# Mutating a helical minibinder against conserved oligomeric Golgi complex subunit 2

The target is conserved oligomeric Golgi complex subunit 2 from Mytilus galloprovincialis.

Target sequence: MFDIFSSLAEQYYSSTSDVLTSVKKMEESLKRLKKGRGTDKSSGSQGFTDDDKIRQQVMIDIENYGQQITNYGVDPAVLEHYQKLLQLSSEAKSAMTTSN

Starting binder: DDDDDDDDDSDRRKRAAIAKAERLIDDLAEDLKDAKKIPSKLPDARTESDVIRLRPRLISLLGQITGKNQEIVKLLRDILS

The two are predicted to dock like this:
């Protein structure tokens, strides 16, 4: 029974971690490309706003997942893999505050 | 109403839900392959537009991840009940 929860949470963690890593690498690539052209007047906020939307969606999805399993009688605090998902949510939040 | 049929049907539903959840987890791993392709394309990107075009793909992949996860959680309700 709990093996399925572990597999689901691990897969969810791996998939979401890959998405966040891709966003971070896209931002690094844009930084290098913008440096080469010197075009910083675009106020970067439009380019980074879409990245922050992805990070916000990750945070929302992880919170919704925890609420769903709580509604079904599973305590998310005892799920080791949900704690890893919370770590990803914290990383996404920190990246939004540092993307300024 | 007779509990014997409900108990037997409940056990069959739990086994079917477990098999479906395992299949959906495998499908999620397949969707992951698309997510892994995005970092591998970044060295080939020559313009900001090439990089920015990858954002809708990431948003779509995140939606697929969330949708499959929600479907699996619904199956887990049947498993836990």
């Amino acid at each position: 029974m709990f093996d399925i929860f572990s597999s689901l949470a691990e897969q969810y963690y791996s998939s979401t971690s890959d998405v966040l890593t891709s966003v971070k690498k896209m931002e690094e690539s844009l930084k290098r490309l913008k440096k080469g052209r010197g075009t910083d007047k675009s106020s970067g906020s439009q380019g980074f706003t879409d990245d922050d939307k992805i990070r916000q969606q990750v945070m929302i999805d992880i919170e919704n997942y925890g609420q769903q399993i709580t509604n079904y009688g599973v305590d998310p605090a005892v799920l080791e893999h949900y704690q890893k998902l919370l770590q990803l949510s914290s990383e996404a939040k920190s990246a939004m505050t540092t993307s300024n | 109403d007779d509990d014997d049929d409900d108990d037997d049907d409940s056990d069959r539903r739990k086994r079917a839900a477990i098999a479906k959840a395992e299949r959906l987890i495998d499908d999620l791993a397949e969707d992951l392959k698309d997510a892994k392709k995005i970092p591998s394309k970044l060295p080939d990107a020559r313009t900001e537009s090439d990089v920015i075009r990858l954002r809708p793909r990431l948003i779509s992949l995140l939606g697929q991840i969330t949708g499959k996860n929600q479907e699996i959680v619904k199956l887990l309700r049947d498993i836990l009940s």

All structures and binding outcomes here come from computed models of the complex, and none has been measured.

## The two ends of the binding face

The first mutant is V51I, early in binder helix 2, where valine rests against the target's M26, S29 and L30. The model finds it about as likely to bind as the starting design, which remains the incumbent, the best design so far. Isoleucine keeps those neighbors and reaches target L33, but the extra reach brings no evident benefit.

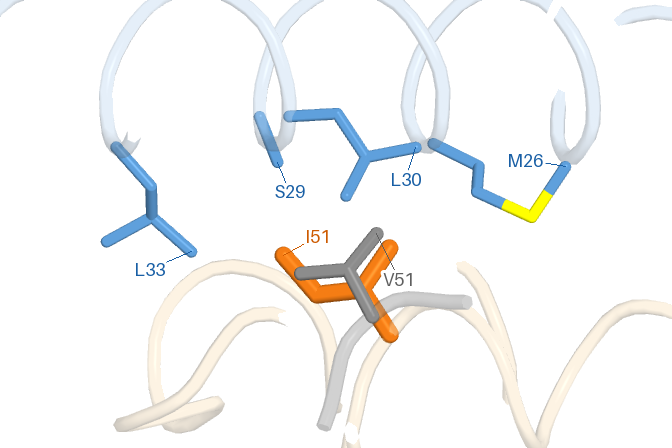
V51I beside target M26, S29, L30 and L33, with the old side chain gray, the new one orange and target residues blue. In every panel, a dashed line is a polar contact in that particular model; the text follows the consensus of the predictions, so the two can differ.

At the other end of helix 2, L76A shortens a leucine that touches target I4 and F5. The calculation has no real preference, so leucine stays. Alanine loses I4 but contacts target F5 and Y72, suggesting that a large side chain is dispensable here in this background.

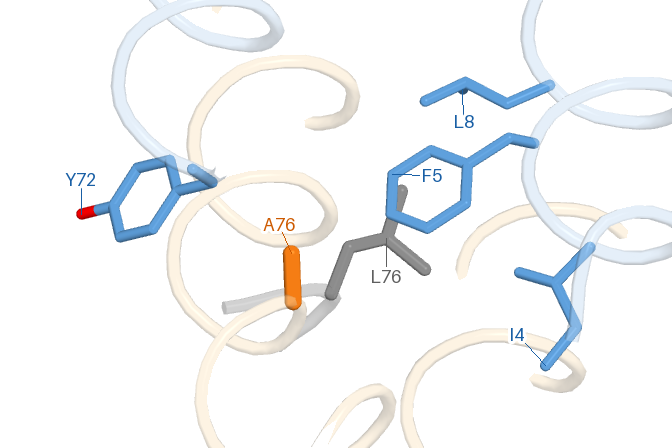
L76A with target I4, F5, L8 and Y72.

## Along helix 1

P39K replaces a helix 1 proline that lies against target S22. This mutant is more likely to bind, by the model, and becomes the incumbent. Lysine forms a salt bridge with target D18 and runs alongside T21 and K25, while binder A35 also meets D18. Lysine probably suits the site because its methylene chain can cover the helix surface as its charged tip reaches the carboxylate.

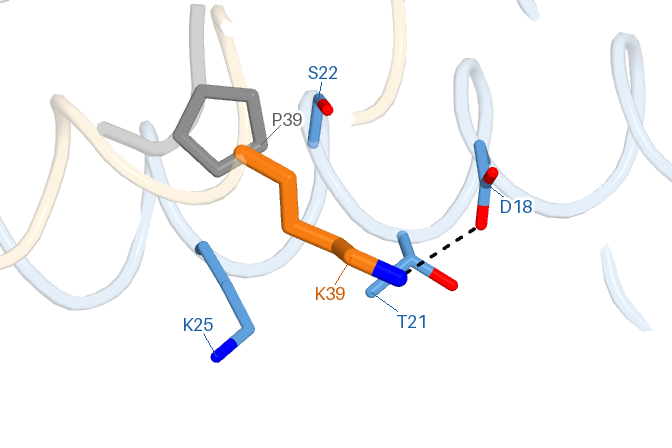
P39K with target D18, T21, S22 and K25.

I25T puts a smaller, more polar residue where isoleucine contacts target L8. Predicted binding is essentially unchanged, and the mutation is not kept. Threonine still touches L8, so its methyl group may be enough for this contact.

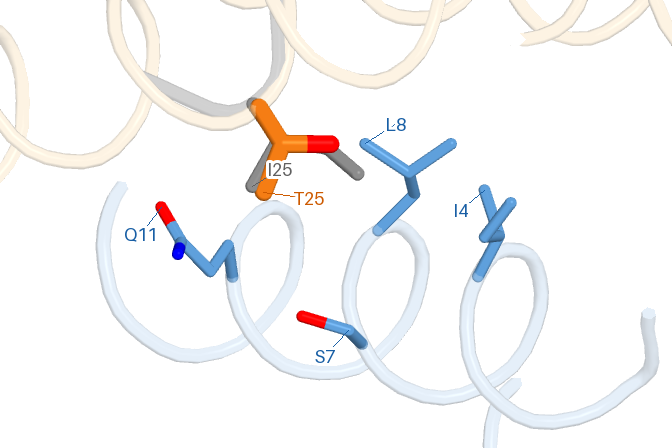
I25T near target I4, S7, L8 and Q11.

D8G removes a side chain from the binder's acidic N-terminal stretch, where it has no lasting contact with the target. The calculation is indifferent, and the incumbent stands. Glycine makes no stable contact either, as expected for a position away from the interface.

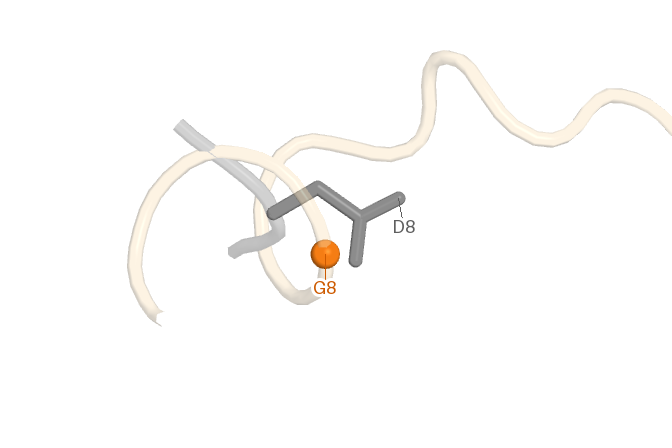
D8G, with no target residue close enough to draw.

## Opposite the target's aromatic residues

V73F enlarges a helix 2 valine that sits against target Y65 and Q68. The calculation strongly favors it, and the new incumbent carries both P39K and V73F. Phenylalanine retains those contacts, adds target F5 and Y72, and has a backbone hydrogen bond with Y72. Binder L76 now touches Y72 too. The ring likely fills space among the target's aromatic side chains that valine is too short to occupy.

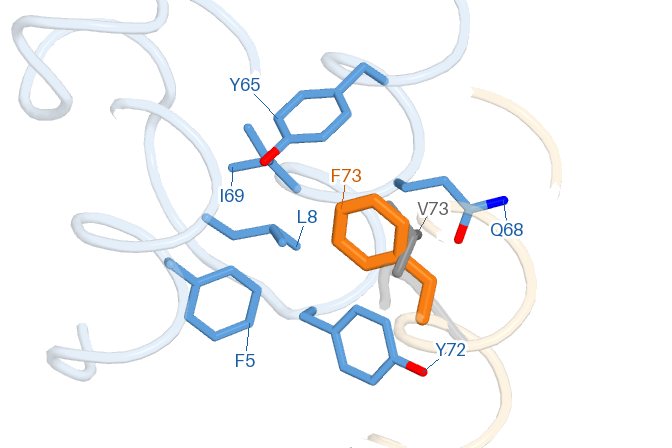
V73F among target F5, Y65, Q68, I69 and Y72.

## Along the target helix from L8 to M26

L32N swaps a helix 1 leucine, in contact with target S14 and S15, for a polar residue of similar size. By the model, the mutant is less likely to bind, and it is dropped. Asparagine hydrogen-bonds to S14 but loses S15. A new hydrogen bond need not be a net gain, since both partners give up water to form it, and here it may not repay the lost nonpolar contact.

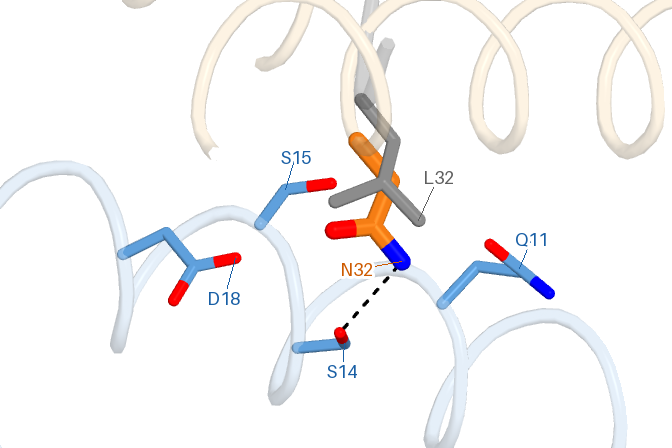
L32N with target Q11, S14, S15 and D18.

One turn earlier, L28I alters a leucine that only grazes target L8, Q11 and S15. It is heavily disfavored by the calculation, so leucine remains. Isoleucine still brushes Q11 and S15, but the binder shifts on the target, separating binder L32 from target S14, K39 from T21 and L42 from S22. Branching next to the backbone may disturb how the helix sits, although the light contacts at this position do not explain so large an effect.

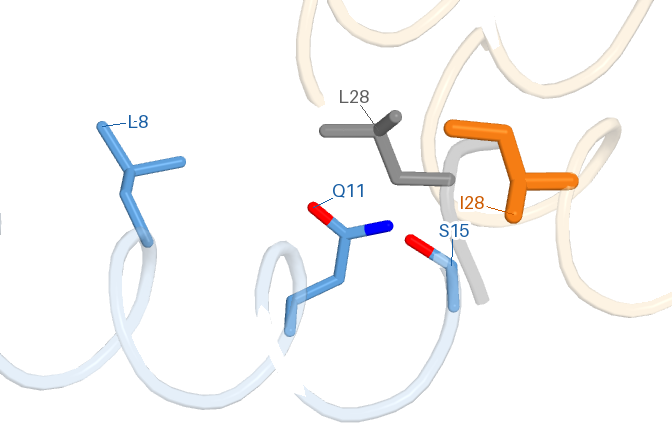
L28I with target L8, Q11 and S15.

K39Y puts an aromatic ring in place of the lysine that pairs with target D18 and lies along T21 and K25. The model rates binding much less likely, and lysine is retained. Tyrosine touches target D18, T21 and S22 but cannot form the salt bridge, which suggests that merely covering this surface is not enough.

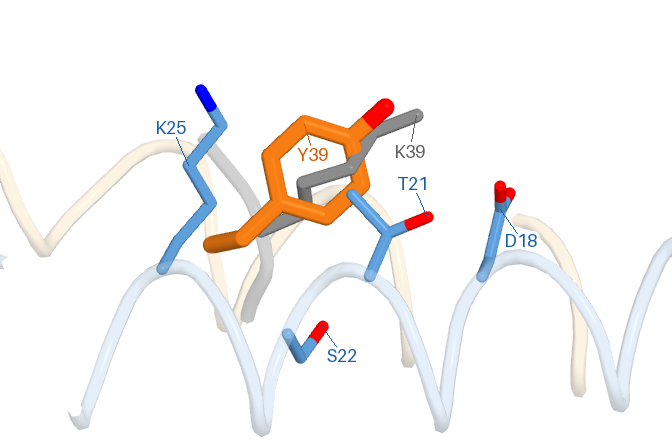
K39Y with target D18, T21, S22 and K25.

Across on helix 2, N69P replaces an asparagine that contacts target Y65. The calculation disfavors the change, and it is set aside. Proline touches target L8 and Y12 as well as Y65, but binder L76 loses its contact with target Y72, and binder R77 loses its backbone hydrogen bond there. Proline lacks the amide hydrogen a helix relies on, so it plausibly distorts the turns that follow.

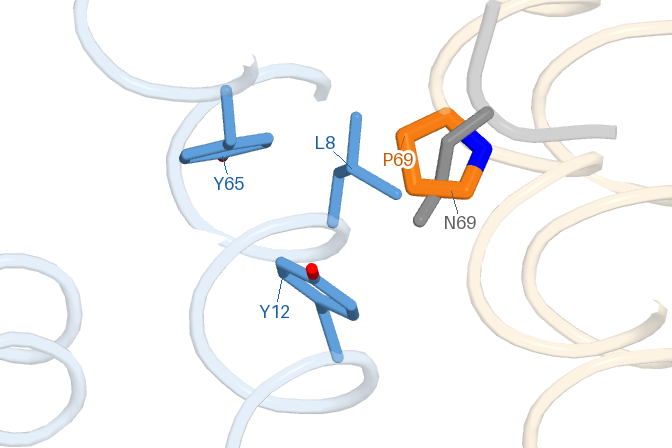
N69P with target L8, Y12 and Y65.

L42K introduces a charge late in helix 1, where leucine nestles against target S22, K25 and M26. This mutant is far less likely to bind, according to the model, and is discarded. The lysine finds no lasting partner on the target. Its charge is probably unwelcome beside nonpolar M26 and positive K25, a spot that leucine can occupy without either penalty.

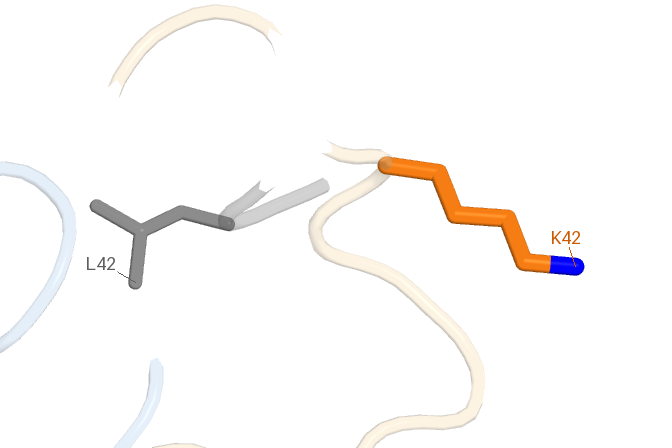
L42K, with the old binder laid onto the new pose and no target residue close enough to draw.

## The middle of the interface and its flanks

The next mutant combines K36R and L62Y. Binder K36 in helix 1 has only glancing contact with target D18, while L62 in helix 2 meets target V19 and V58. The pair is disfavored by the calculation, and neither is kept. Arginine makes a salt bridge with D18, and tyrosine retains leucine's neighbors while hydrogen-bonding to target Y12 and D61. These added contacts do not explain the result, and neither mutation can be blamed alone.

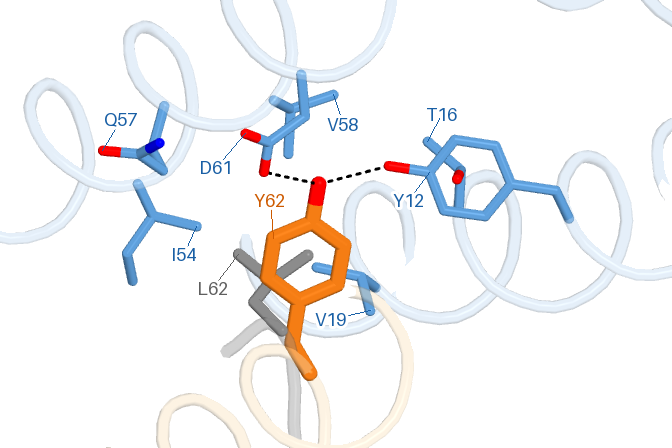
L62Y among target Y12, V19, Q57, V58 and D61.

A35L and K41D arrive together in helix 1. The alanine sits at the edge of contact with target D18, V19 and S22, and the lysine has no regular target partner. The model finds this mutant more likely to bind, so both mutations join the incumbent. Leucine settles against target S15, D18 and V19, binder D41 stays out of contact, and binder L42 gains a backbone hydrogen bond with target S29. Better filling at position 35 is a plausible reason, but its effect cannot be separated from the charge reversal at 41.

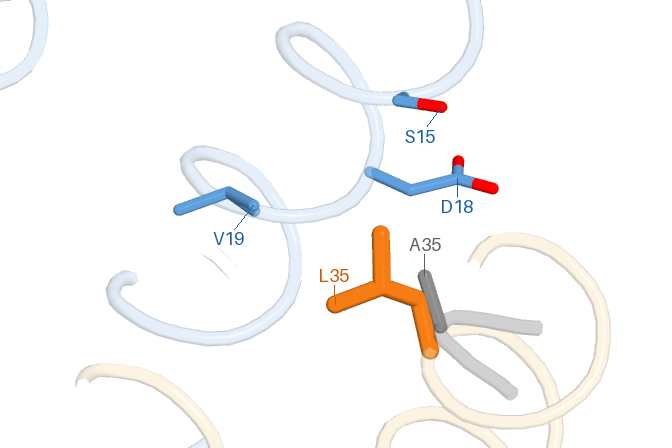
A35L with target S15, D18 and V19.

L54P and F73R both change helix 2. Binder L54 skims target M26, while F73 sits among target F5, Y65, Q68, I69 and Y72. The calculation disfavors this combination by a wide margin, leaving the incumbent in place. Proline still only brushes M26. Arginine touches Y65 and hydrogen-bonds to Q68, but gives up the rest of the pocket. Both the lost aromatic packing and a proline within the helix could contribute.

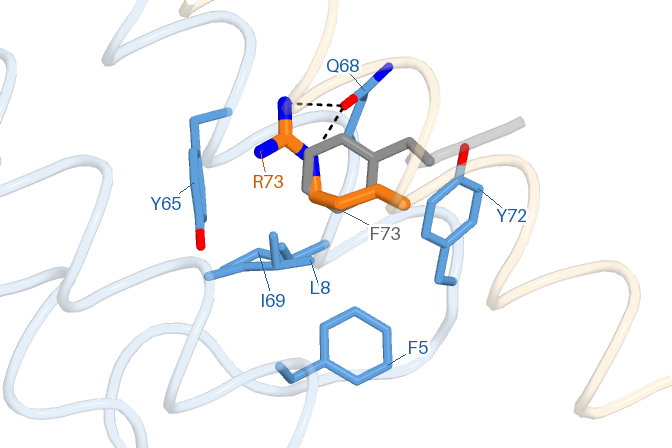
F73R among target F5, Y65, Q68, I69 and Y72.

K39N is paired with N69P, replacing the lysine that engages target D18, T21 and K25 and the asparagine next to target Y65. Binding becomes less likely in the model, and both are dropped. Binder N39 hydrogen-bonds to target S22 and the backbone of D18, but the salt bridge is gone. Proline again meets target L8, Y12 and Y65. Since N69P was already disfavored alone, this says little about K39N itself.

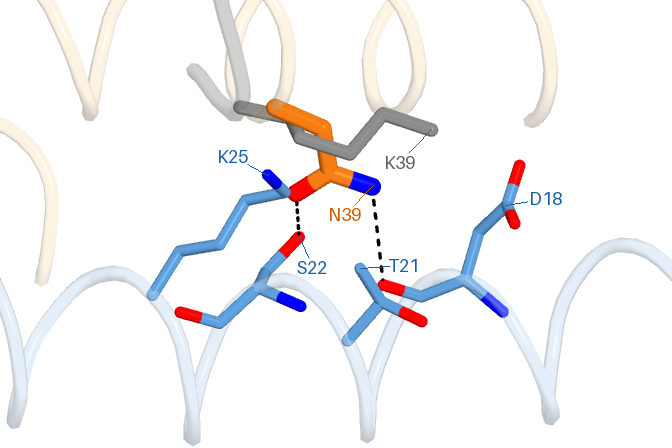
K39N with target D18, T21, S22 and K25.

T47V changes a loop residue in faint contact with target L33, and its partner L62V shortens a leucine that here touches target Q57 and V58. The calculation puts the mutant roughly level with the incumbent, which stays. Binder V47 remains marginal, V62 contacts target V19 instead, and binder E48 gains a salt bridge with target R37. Position 62 may tolerate a smaller nonpolar residue, though the two mutations could also offset each other.

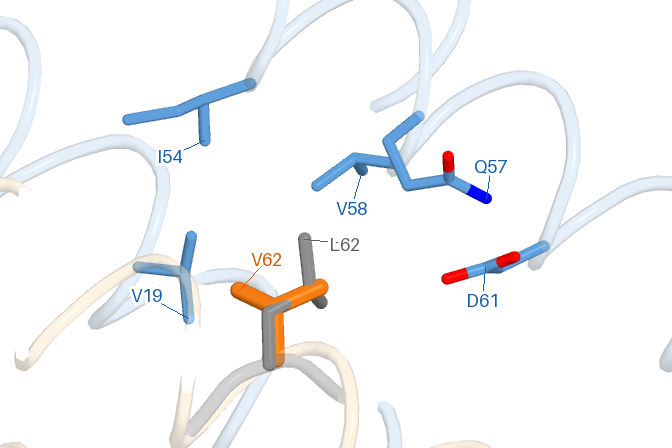
L62V with target V19, I54, Q57, V58 and D61.

## Around target D18

K39R comes with L80M. The lysine pairs with target D18 and contacts T21 and K25, while the leucine at the end of helix 2 touches target F5 and Y72. Together they make binding less likely, by the model, and are not carried forward. Arginine preserves lysine's contacts, including the salt bridge, but binder K36 loses its own bridge to D18. Methionine trades target F5 for M1. Either competition for D18 or the lost F5 contact might account for the decline.

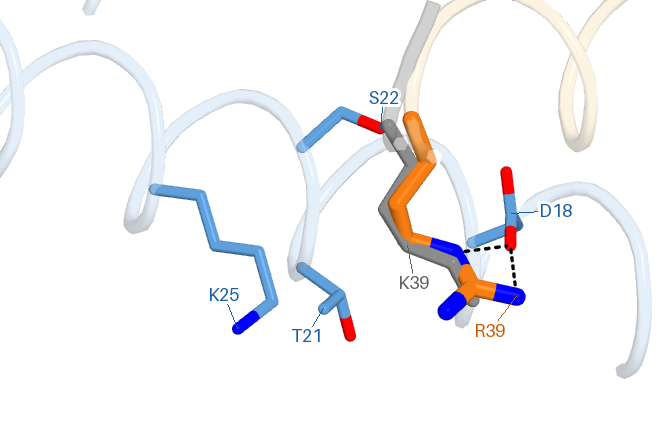
K39R with target D18, T21, S22 and K25.

K39H changes only that lysine, with its bridge to target D18 and its contacts with T21 and K25. The calculation disfavors histidine, so the incumbent holds. The new residue touches target D18, T21 and S22 and hydrogen-bonds to S22 and the D18 backbone, while binder L42 loses its interactions with target S22 and S29. Shorter and mostly uncharged at neutral pH, histidine probably cannot replace lysine's ion pair.

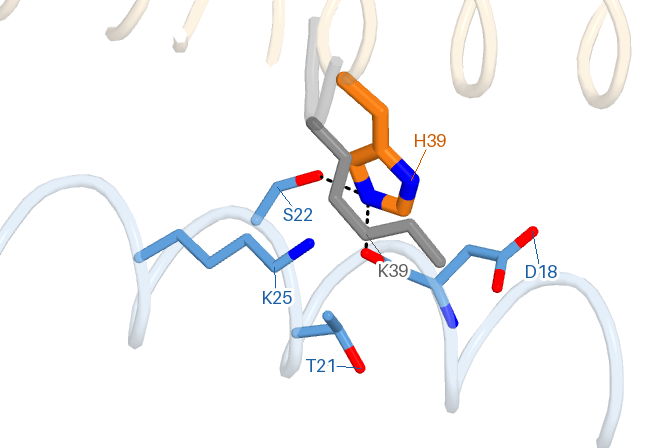
K39H with target D18, T21, S22 and K25.

## The whole interface

The best design overall carries A35L, P39K, K41D and V73F, and the model rates it far more likely to bind than the start.

Final binder: DDDDDDDDDSDRRKRAAIAKAERLIDDLAEDLKDLKKIKSDLPDARTESDVIRLRPRLISLLGQITGKNQEIFKLLRDILS

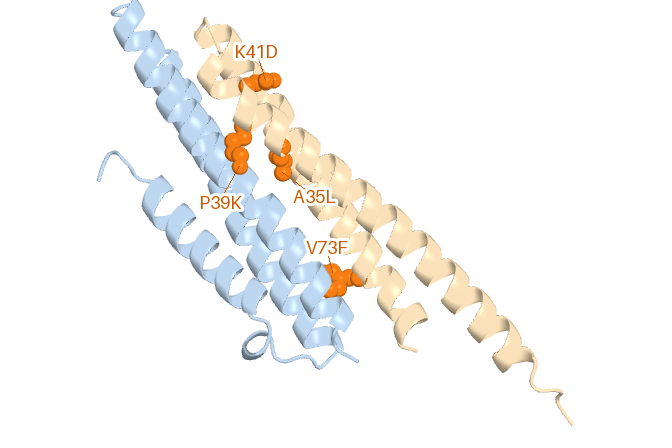
The final complex, with the target pale blue, the binder pale orange and side chains that differ from the start as orange spheres.

The predictions favor an aromatic residue at binder position 73, where phenylalanine fits among target F5, Y65, I69 and Y72 and gives the largest gain. Opposite target D18 they favor lysine at 39, which outperforms proline, tyrosine and histidine. They also favor leucine at binder positions 28, 32 and 42, along the target helix from Q11 to M26. Leucine at 35 extends that nonpolar stripe, though it is tested only alongside K41D.

In the modelled complex, binder V51, I52, L58, I59, L62 and I65 supply further nonpolar contact, R55 pairs with target D50 and D51, and T66 hydrogen-bonds to target D61. Most of these are never mutated, so their importance is inferred from structure alone. Binder positions 8, 25, 51 and 76 tolerate the substitutions tried.

The predictions argue against lysine at 42, asparagine at 32, proline at 69 and even the seemingly conservative isoleucine at 28. Overall, they favor intact helices that fill the aromatic pocket, keep the leucine stripe and offer a positive charge to target D18, without trading any of these for extra hydrogen bonds.